# Mutational analysis of a nanobody against a Mycobacterium tail terminator

The target was the tail terminator from Mycobacterium.

Target sequence: MTIPILGTPSAYRLTRNYFLAECPARGWPTNFEQRVPDPLPSGRRFWTCELLNTVKPLRFTSSQLLQLRYYDPNGARAEQIAFDAWELWQVMPSFGLVQDVEHAGGPTSQKDPDYPDLERYVITAWVTVVNTNPVITP

Starting nanobody, numbered sequentially along the chain: QVQLQESGGGLVQAGGSLRLSCAASGTTYSVLSMGWYRQAPGKEREFVATISFLGYTNYADSVKGRFTISRDNAKNTVYLQMNSLKPEDTAVYYCAVTLFSEDYRYYWGQGTQVTVSS

Here is the predicted structure of the unmutated complex.
């Protein structure tokens, strides 16, 4: 008997692809990477997202703590988009690879000292993903 | 392997209308973004319209007010209603979708020809 090796899907990649599917139609920027882009994109609006922690309480799931960040030179727009981004993120569990998006912090304004001319909003959430399901054949 | 089937292209007089359809099948992933792009001979493929899973829309400036994108999530089908057609709208129109997976990529249809005569 062989015990299947289950893959752990990347909550970062799932979140990025989910946002990139929504951003163009909303007029939101599509630069969405783990690090601040160099050079900065035109308009200096972009996202970063970092995996902060992972726990695997069960064989078939993992919970991954993500910090989503939005940068914008315009503070009022940054706040509006950050709150709208949380509304968008929390409905991601309706897609089968993700079981839950649980709020952990934000949206809050947290300036990045390396970019003093930009506003930054931060949202933190636990994303629970389904590890690659084993195929059970009759 | 997602399969995209476009239909509704053809020849139409300037000022006329066409309705394009594109159905996505053959995938277990949710279909996220759906959209239309076009390519005229000798030109680069250009964006026409997109509609998000949640129904937000965006249009190229050249088609705003004349084209309307919509989708039926139960049928995984996107539509493009093209009104007030002009000869410069002549192109091969391509359907494009993204899927909810770890891999971010567009999946493309084979295209449907739209020809607008004077």
């Amino acid at each position: 008997m062989t015990i299947p090796i289950l893959g752990t899907p990347s909550a970062y990649r799932l979140t990025r692809n989910y946002f990139l599917a929504e951003c163009p139609a909303r007029g939101w920027p599509t630069n969405f990477e783990q690090r601040v882009p160099d050079p900065l994109p035109s308009g200096r609006r972009f996202w970063t997202c970092e995996l902060l922690n992972t726990v695997k309480p069960l064989r078939f799931t993992s919970s991954q703590l993500l910090q989503l960040r939005y940068y914008d030179p315009n503070g009022a727009r940054a706040e509006q988009i950050a709150f709208d981004a949380w509304e968008l993120w929390q409905v991601m569990p309706s897609f089968g690879l993700v079981q839950d998006v649980e709020h952990a912090g934000g949206p809050t304004s947290q300036k990045d000292p390396d970019y003093p001319d930009l506003e930054r909003y931060v949202i933190t959430a636990w994303v629970t993903v389904v590890n690659t399901n084993p195929v059970i054949t009759p | 392997q997602v399969q995209l089937q476009e239909s509704g292209g053809g020849l139409v007089q300037a000022g006329g209308s066409l309705r394009l359809s594109c159905a996505a099948s053959g995938t277990t992933y949710s279909v996220l973004s759906m959209g239309w792009y076009r390519q005229a001979p000798g030109k680069e493929r250009e964006f026409v319209a997109t509609i998000s899973f949640l129904g937000y829309t965006n249009y190229a400036d050249s088609v705003k007010g004349r084209f309307t994108i919509s989708r039926d999530n139960a049928k995984n089908t996107v539509y493009l209603q093209m009104n007030s057609l002009k000869p410069e709208d002549t192109a091969v129109y391509y359907c494009a979708v993204t899927l909810f997976s770890e891999d971010y990529r567009y999946y493309w249809g084979q295209g449907t020809q739209v020809t607008v005569s004077s």

All structures, and every gain, loss or neutral effect described here, were computed rather than measured.

## 1. S30Y

The CDR1 mutation S30Y left predicted affinity essentially unchanged. Serine had rested against target F95, and tyrosine kept this contact while also reaching target G96. The extra reach brought no evident benefit, and the starting nanobody remained the parent sequence.

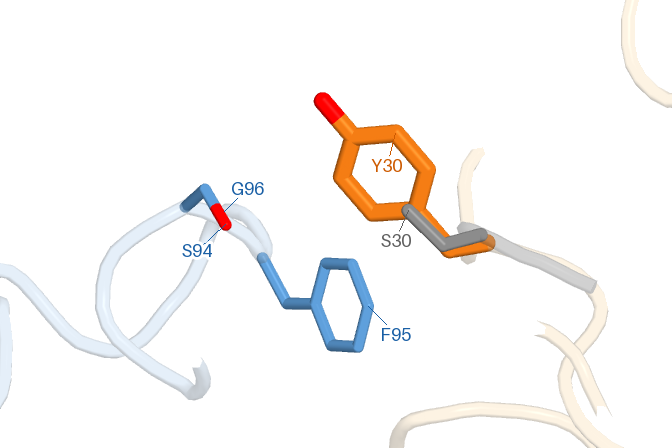
S30Y near target S94, F95 and G96, with the old side chain in gray, the new one in orange and target residues in blue. These views use one predicted model apiece and draw its polar contacts as dashes; only those that persist from model to model count as bonds in the text.

## 2. L32A, F100L and Y104F

Computed binding went down sharply with L32A, F100L and Y104F. Binder L32 had contacted target Y18, A21 and F95, whereas alanine only grazed A21. In CDR3, F100 had lain among target L14, Y18, M92, F95 and V98, but leucine retained only Y18. Binder F104 preserved the tyrosine's contacts with target N17 and L20, while CDR2 lost a backbone hydrogen bond to target E22 and a contact with A25. Poorer coverage of the hydrophobic surface was a likely cause, although no mutation was tested alone.

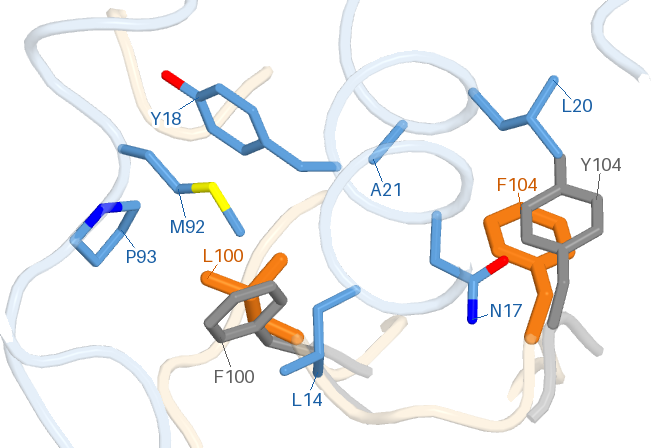
F100L and Y104F with target L14, N17, Y18, L20 and M92.

## 3. T50I, S52T and Y104K

The combination of T50I, S52T and Y104K was expected to hurt binding. In CDR2, I50 lost the threonine's contact with target A25, as did the unmutated Y56, while T52 kept the hydrogen bond to target E22. Binder K104 still met target L20 but no longer N17, perhaps because lysine lacks tyrosine's broad face. A new contact between binder Y29 and target I136 apparently did not compensate.

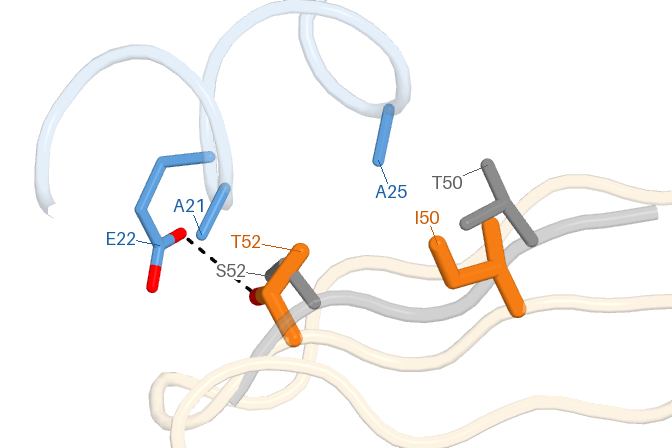
S52T and T50I beside target A21, E22 and A25.

## 4. S33D, Y56L and Y104T

Predicted affinity decreased greatly for the mutant carrying S33D, Y56L and Y104T. In the parent sequence, S33 had contacted target A21, Y56 target A25 and R26, and Y104 target N17 and L20. The mutant could not be placed reliably, so its contacts were unknown. Burying a charge or removing aromatic surface may have contributed.

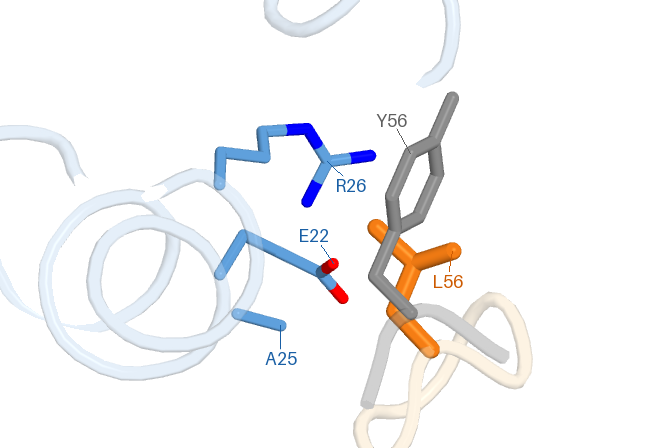
Y56L near target E22, A25 and R26.

## 5. E102T

E102T was predicted to be harmless but no improvement, and was not retained. Binder E102 had contacted target P9 and L14, hydrogen-bonded to the S10 backbone and used its own backbone to bond with N17. Threonine lay against target R13 and L14, with backbone hydrogen bonds to R13 and N17, while binder L32 lost target Y18. These gains and losses may have balanced.

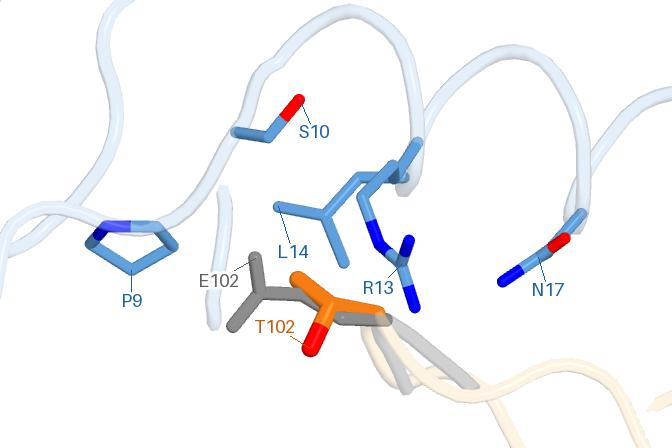
E102T among target P9, S10, R13, L14 and N17.

## 6. L32Y, Y56F and T57D

Together, L32Y, Y56F and T57D were predicted to be very harmful. Binder L32 had fitted against target Y18, A21 and F95, and binder Y56 against target A25 and R26, with the neighbouring T57 only brushing A25. No dependable model of the mutant complex emerged. Tyrosine may have crowded position 32, but the lost hydroxyl and added charge could also have mattered.

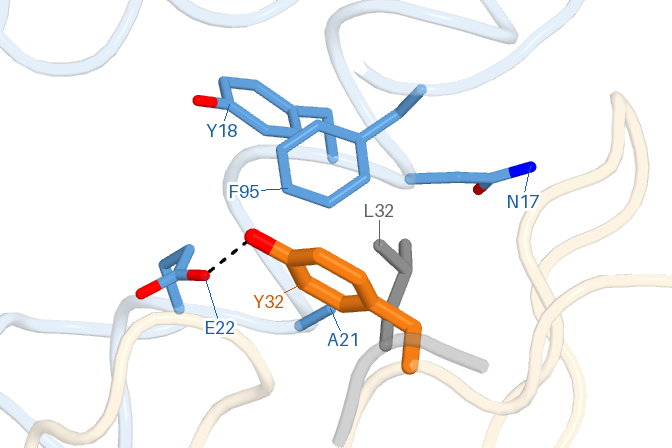
L32Y with target Y18, A21 and F95.

## 7. T50D, S52N and F53Y

With T50D, S52N and F53Y, computed binding went down steeply. Binder T50 had touched target A25, while binder S52 and the F53 backbone had hydrogen-bonded to target E22, and F53 had also met target F95. The mutant's position was uncertain. An aspartate near the acidic target E22, or altered hydrogen-bond geometry at position 52, could have unsettled CDR2.

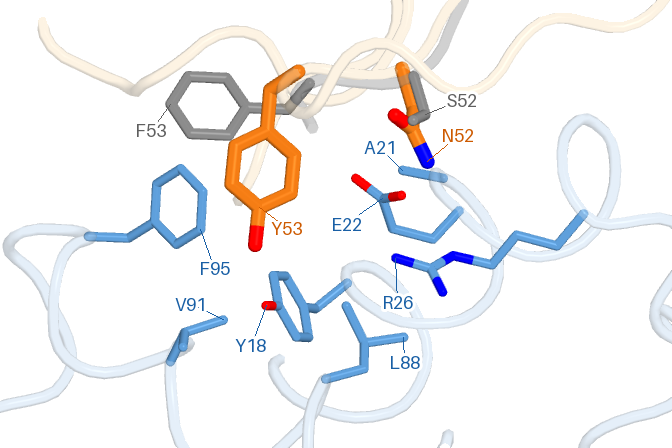
F53Y and S52N, overlaid on the parent's pose, near target Y18, E22 and F95.

## 8. S30K

S30K increased predicted affinity, and this mutant became the parent sequence. Lysine lay against target F95 just as serine had. Its long aliphatic stem and positive charge can both suit an aromatic ring, but the unchanged contact did not explain the gain.

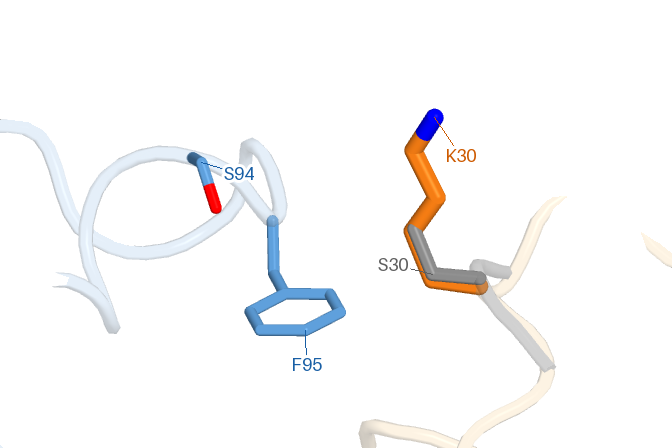
S30K beside target S94 and F95.

## 9. K30A, L54F and D103E

Computed binding went up with K30A, L54F and D103E, and all were carried forward. Binder L54 had contacted only target E22, whereas phenylalanine also reached Y18, L88, V91 and F95 and made a backbone hydrogen bond to E22. Binder A30 stayed against target F95. Binder E103 gave up the aspartate's salt bridge to target R13 and scarcely reached N17, and a backbone hydrogen bond to target N17 passed from binder E102 to L99. The ring's reach into a hydrophobic patch was the likeliest benefit, though this mutant alone could not establish it.

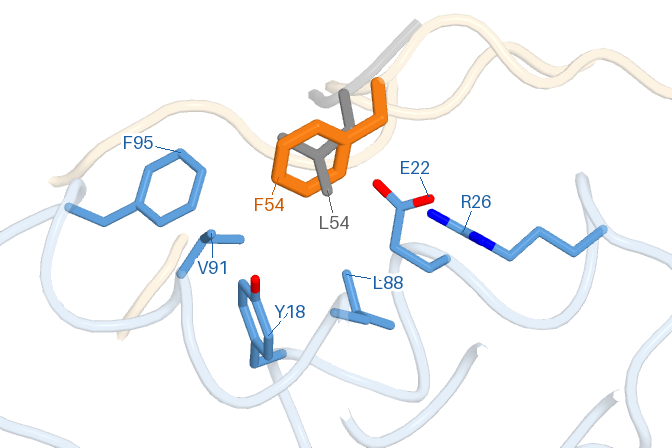
L54F among target Y18, E22, L88, V91 and F95.

## 10. Y29L, F53Y and E102Q

Y29L, F53Y and E102Q were jointly expected to help, and entered the parent sequence. Binder L29 largely withdrew from target L97, while Y53 kept the backbone hydrogen bond to target E22 and the contact with F95. Binder Q102 retained target P9, R13 and L14 and the bond to the S10 backbone. It exchanged the salt bridge that glutamate had by then formed with target R13 for backbone hydrogen bonds to R13 and N17. A neutral polar residue therefore seemed sufficient there, although the gain could not be assigned to any one mutation.

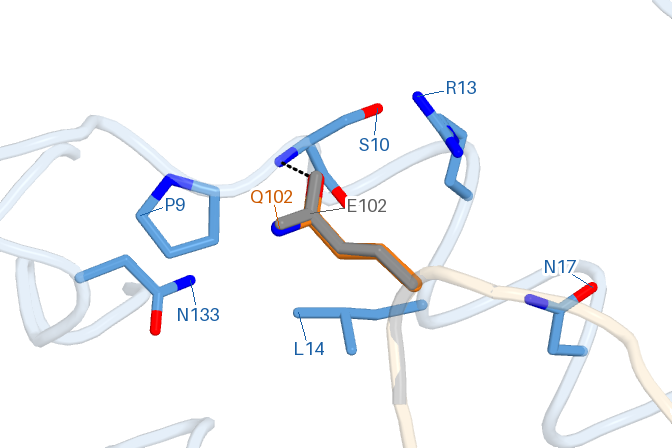
E102Q with target P9, S10, R13, L14 and N17.

## 11. L29I, Y56V and T98N

A large decrease in predicted affinity followed L29I, Y56V and T98N. Binder L29 and T98 had made only glancing contact with target L97 and A21, respectively, whereas Y56 had rested on target A25 and R26. The mutant had no trustworthy binding orientation. Valine may have been too short to replace the ring.

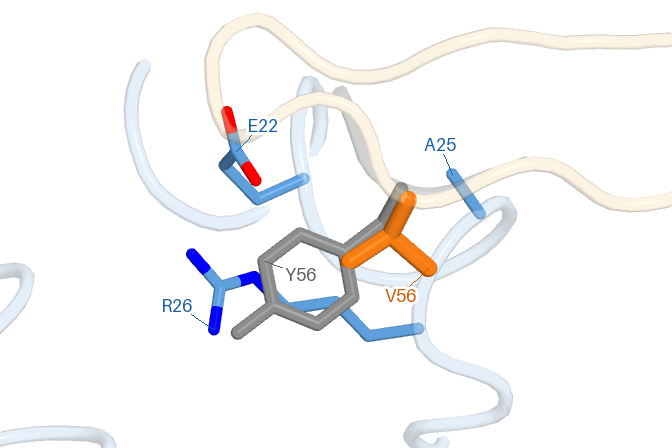
Y56V, superimposed on the parent's pose, beside target E22, A25 and R26.

## 12. S33Y, Y53H and S101Y

The mutations S33Y, Y53H and S101Y were expected to hurt severely. Binder S33 had sat against target A21, Y53 had engaged target E22 and F95, and the S101 backbone had bonded to target N17. Tyrosines in place of small serines may have obstructed close approach, but the modelled complex was too uncertain to confirm this.

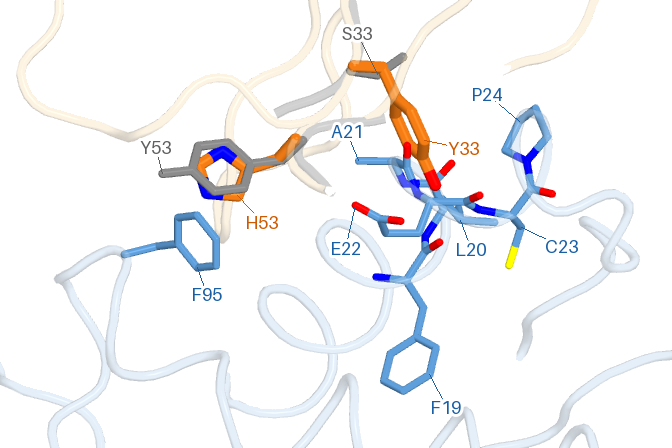
S33Y and Y53H, overlaid on the parent's pose, near target A21, E22 and F95.

## 13. T50V, T57I and N58F

Computed binding went far down when T50V, T57I and N58F were introduced. Binder T50 had contacted target P24 and A25, T57 had skimmed A25, and N58 had touched A25 while hydrogen-bonding to the P24 backbone. The mutant's contacts could not be resolved. Phenylalanine has no side-chain hydrogen-bond donor, which offered one possible explanation.

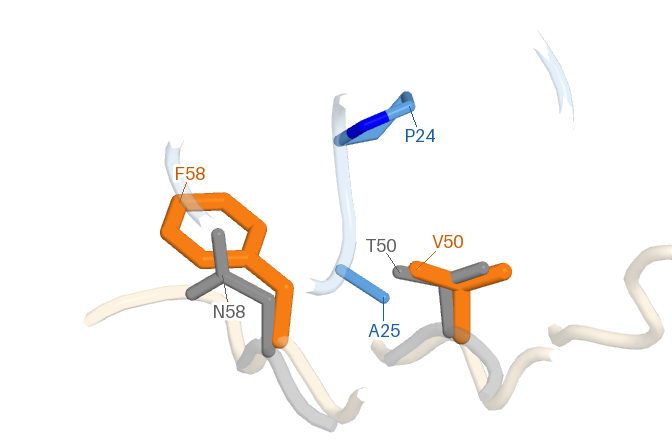
T50V and N58F, placed on the parent's pose, with target P24 and A25.

## 14. S33D, F100M and S101W

S33D, F100M and S101W were predicted to be strongly harmful in combination. Binder F100 had nestled among target L14, Y18, M92, F95, L97 and V98, with S33 against target A21 and the S101 backbone bonded to target N17. No reliable arrangement was found for the mutant. Flexible methionine may have filled the hydrophobic site poorly, though charge at 33 or bulk at 101 was also a plausible cause.

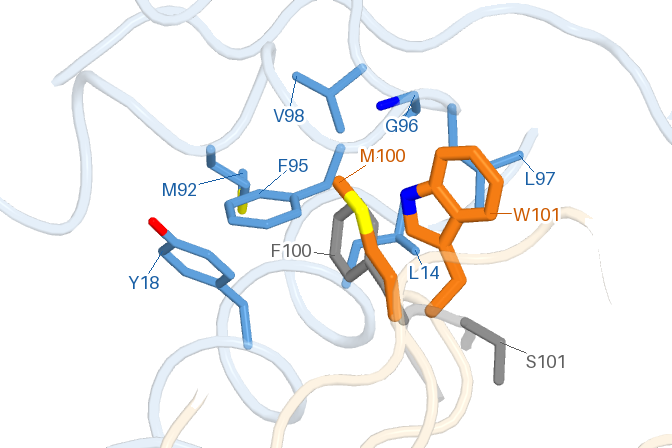
F100M and S101W, superimposed on the parent's pose, near target L14, Y18, M92, F95 and V98.

## 15. F54L

The reversion F54L greatly decreased predicted affinity. Leucine still touched target E22 but lost the backbone hydrogen bond to it, along with the contacts to target L88, V91 and F95. This single mutation isolated the importance of binder F54, whose ring probably spanned a gap that leucine could not.

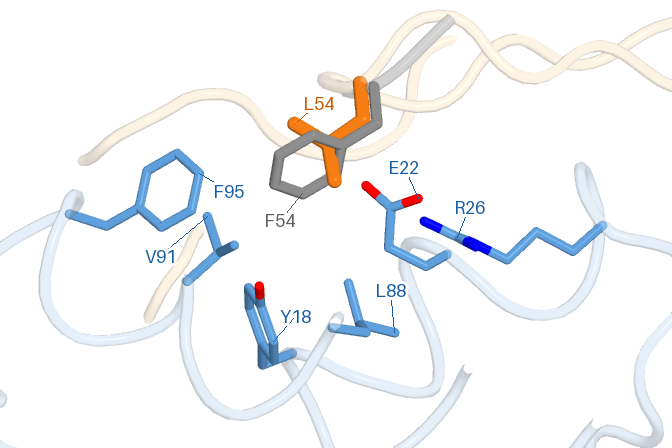
F54L with target E22, L88, V91 and F95.

## 16. S52P, F54I and S101T

For S52P, F54I and S101T, computed binding went down sharply. Binder P52 contacted target E22 and A25 but lacked serine's hydrogen bond to E22. Binder I54 kept its backbone bond to target E22, yet of the hydrophobic patch it reached only V91. Binder T101 preserved the backbone bond to target N17. Elsewhere, binder Y53 and F100 gained target P93, while L32 lost target F95 and T50 lost target P24 and A25. Weaker anchoring by CDR2 may have shifted the interface.

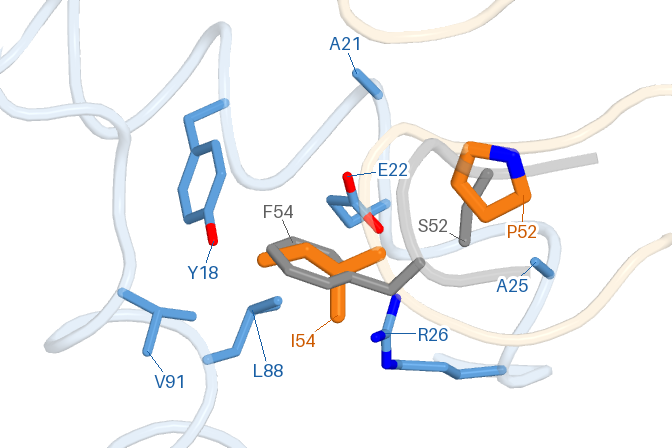
F54I and S52P near target E22, A25, L88 and V91.

## The interface favored by the predictions

The best design was mutant 10, which carried Y29L, S30A, F53Y, L54F, E102Q and D103E. Its predicted affinity was far above that of the starting nanobody, and its interface was modelled with confidence.

Final sequence: QVQLQESGGGLVQAGGSLRLSCAASGTTLAVLSMGWYRQAPGKEREFVATISYFGYTNYADSVKGRFTISRDNAKNTVYLQMNSLKPEDTAVYYCAVTLFSQEYRYYWGQGTQVTVSS

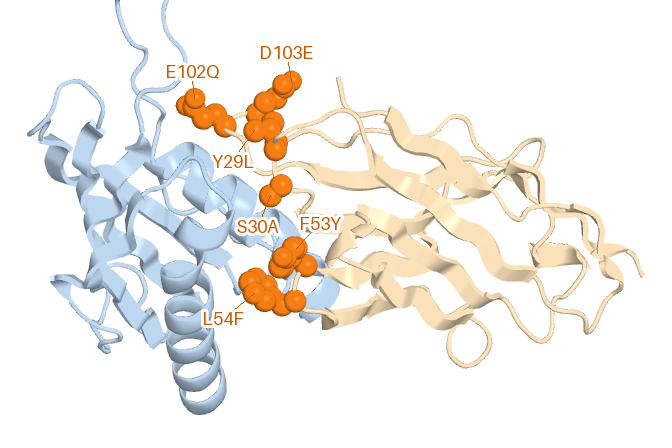
The whole final complex, with the target in pale blue, the binder in pale orange and side chains that differ from the start as orange spheres.

The predictions favored phenylalanine at binder position 54, against target L88, V91 and F95. Combined mutations gave less direct support to binder F100 and L32 on the hydrophobic surface around target Y18 and F95, and to aromatic residues at 56, over target A25 and R26, and 104, over target N17 and L20.

The favored polar contacts ran from binder S52 and the CDR2 backbone to target E22, from binder N58 to the target P24 backbone, and from binder S101 and Q102 to the target segment bearing S10, R13 and N17. Binder positions 30 and 102 tolerated varied side chains, and salt bridges to target R13 appeared dispensable.

The clearest change to avoid was a smaller aliphatic residue at binder position 54. The predictions also disfavored charge or bulk at 33, large aromatics at 101, replacement of T50, and loss of the rings at 56, 100 or 104, although each was seen only alongside other mutations.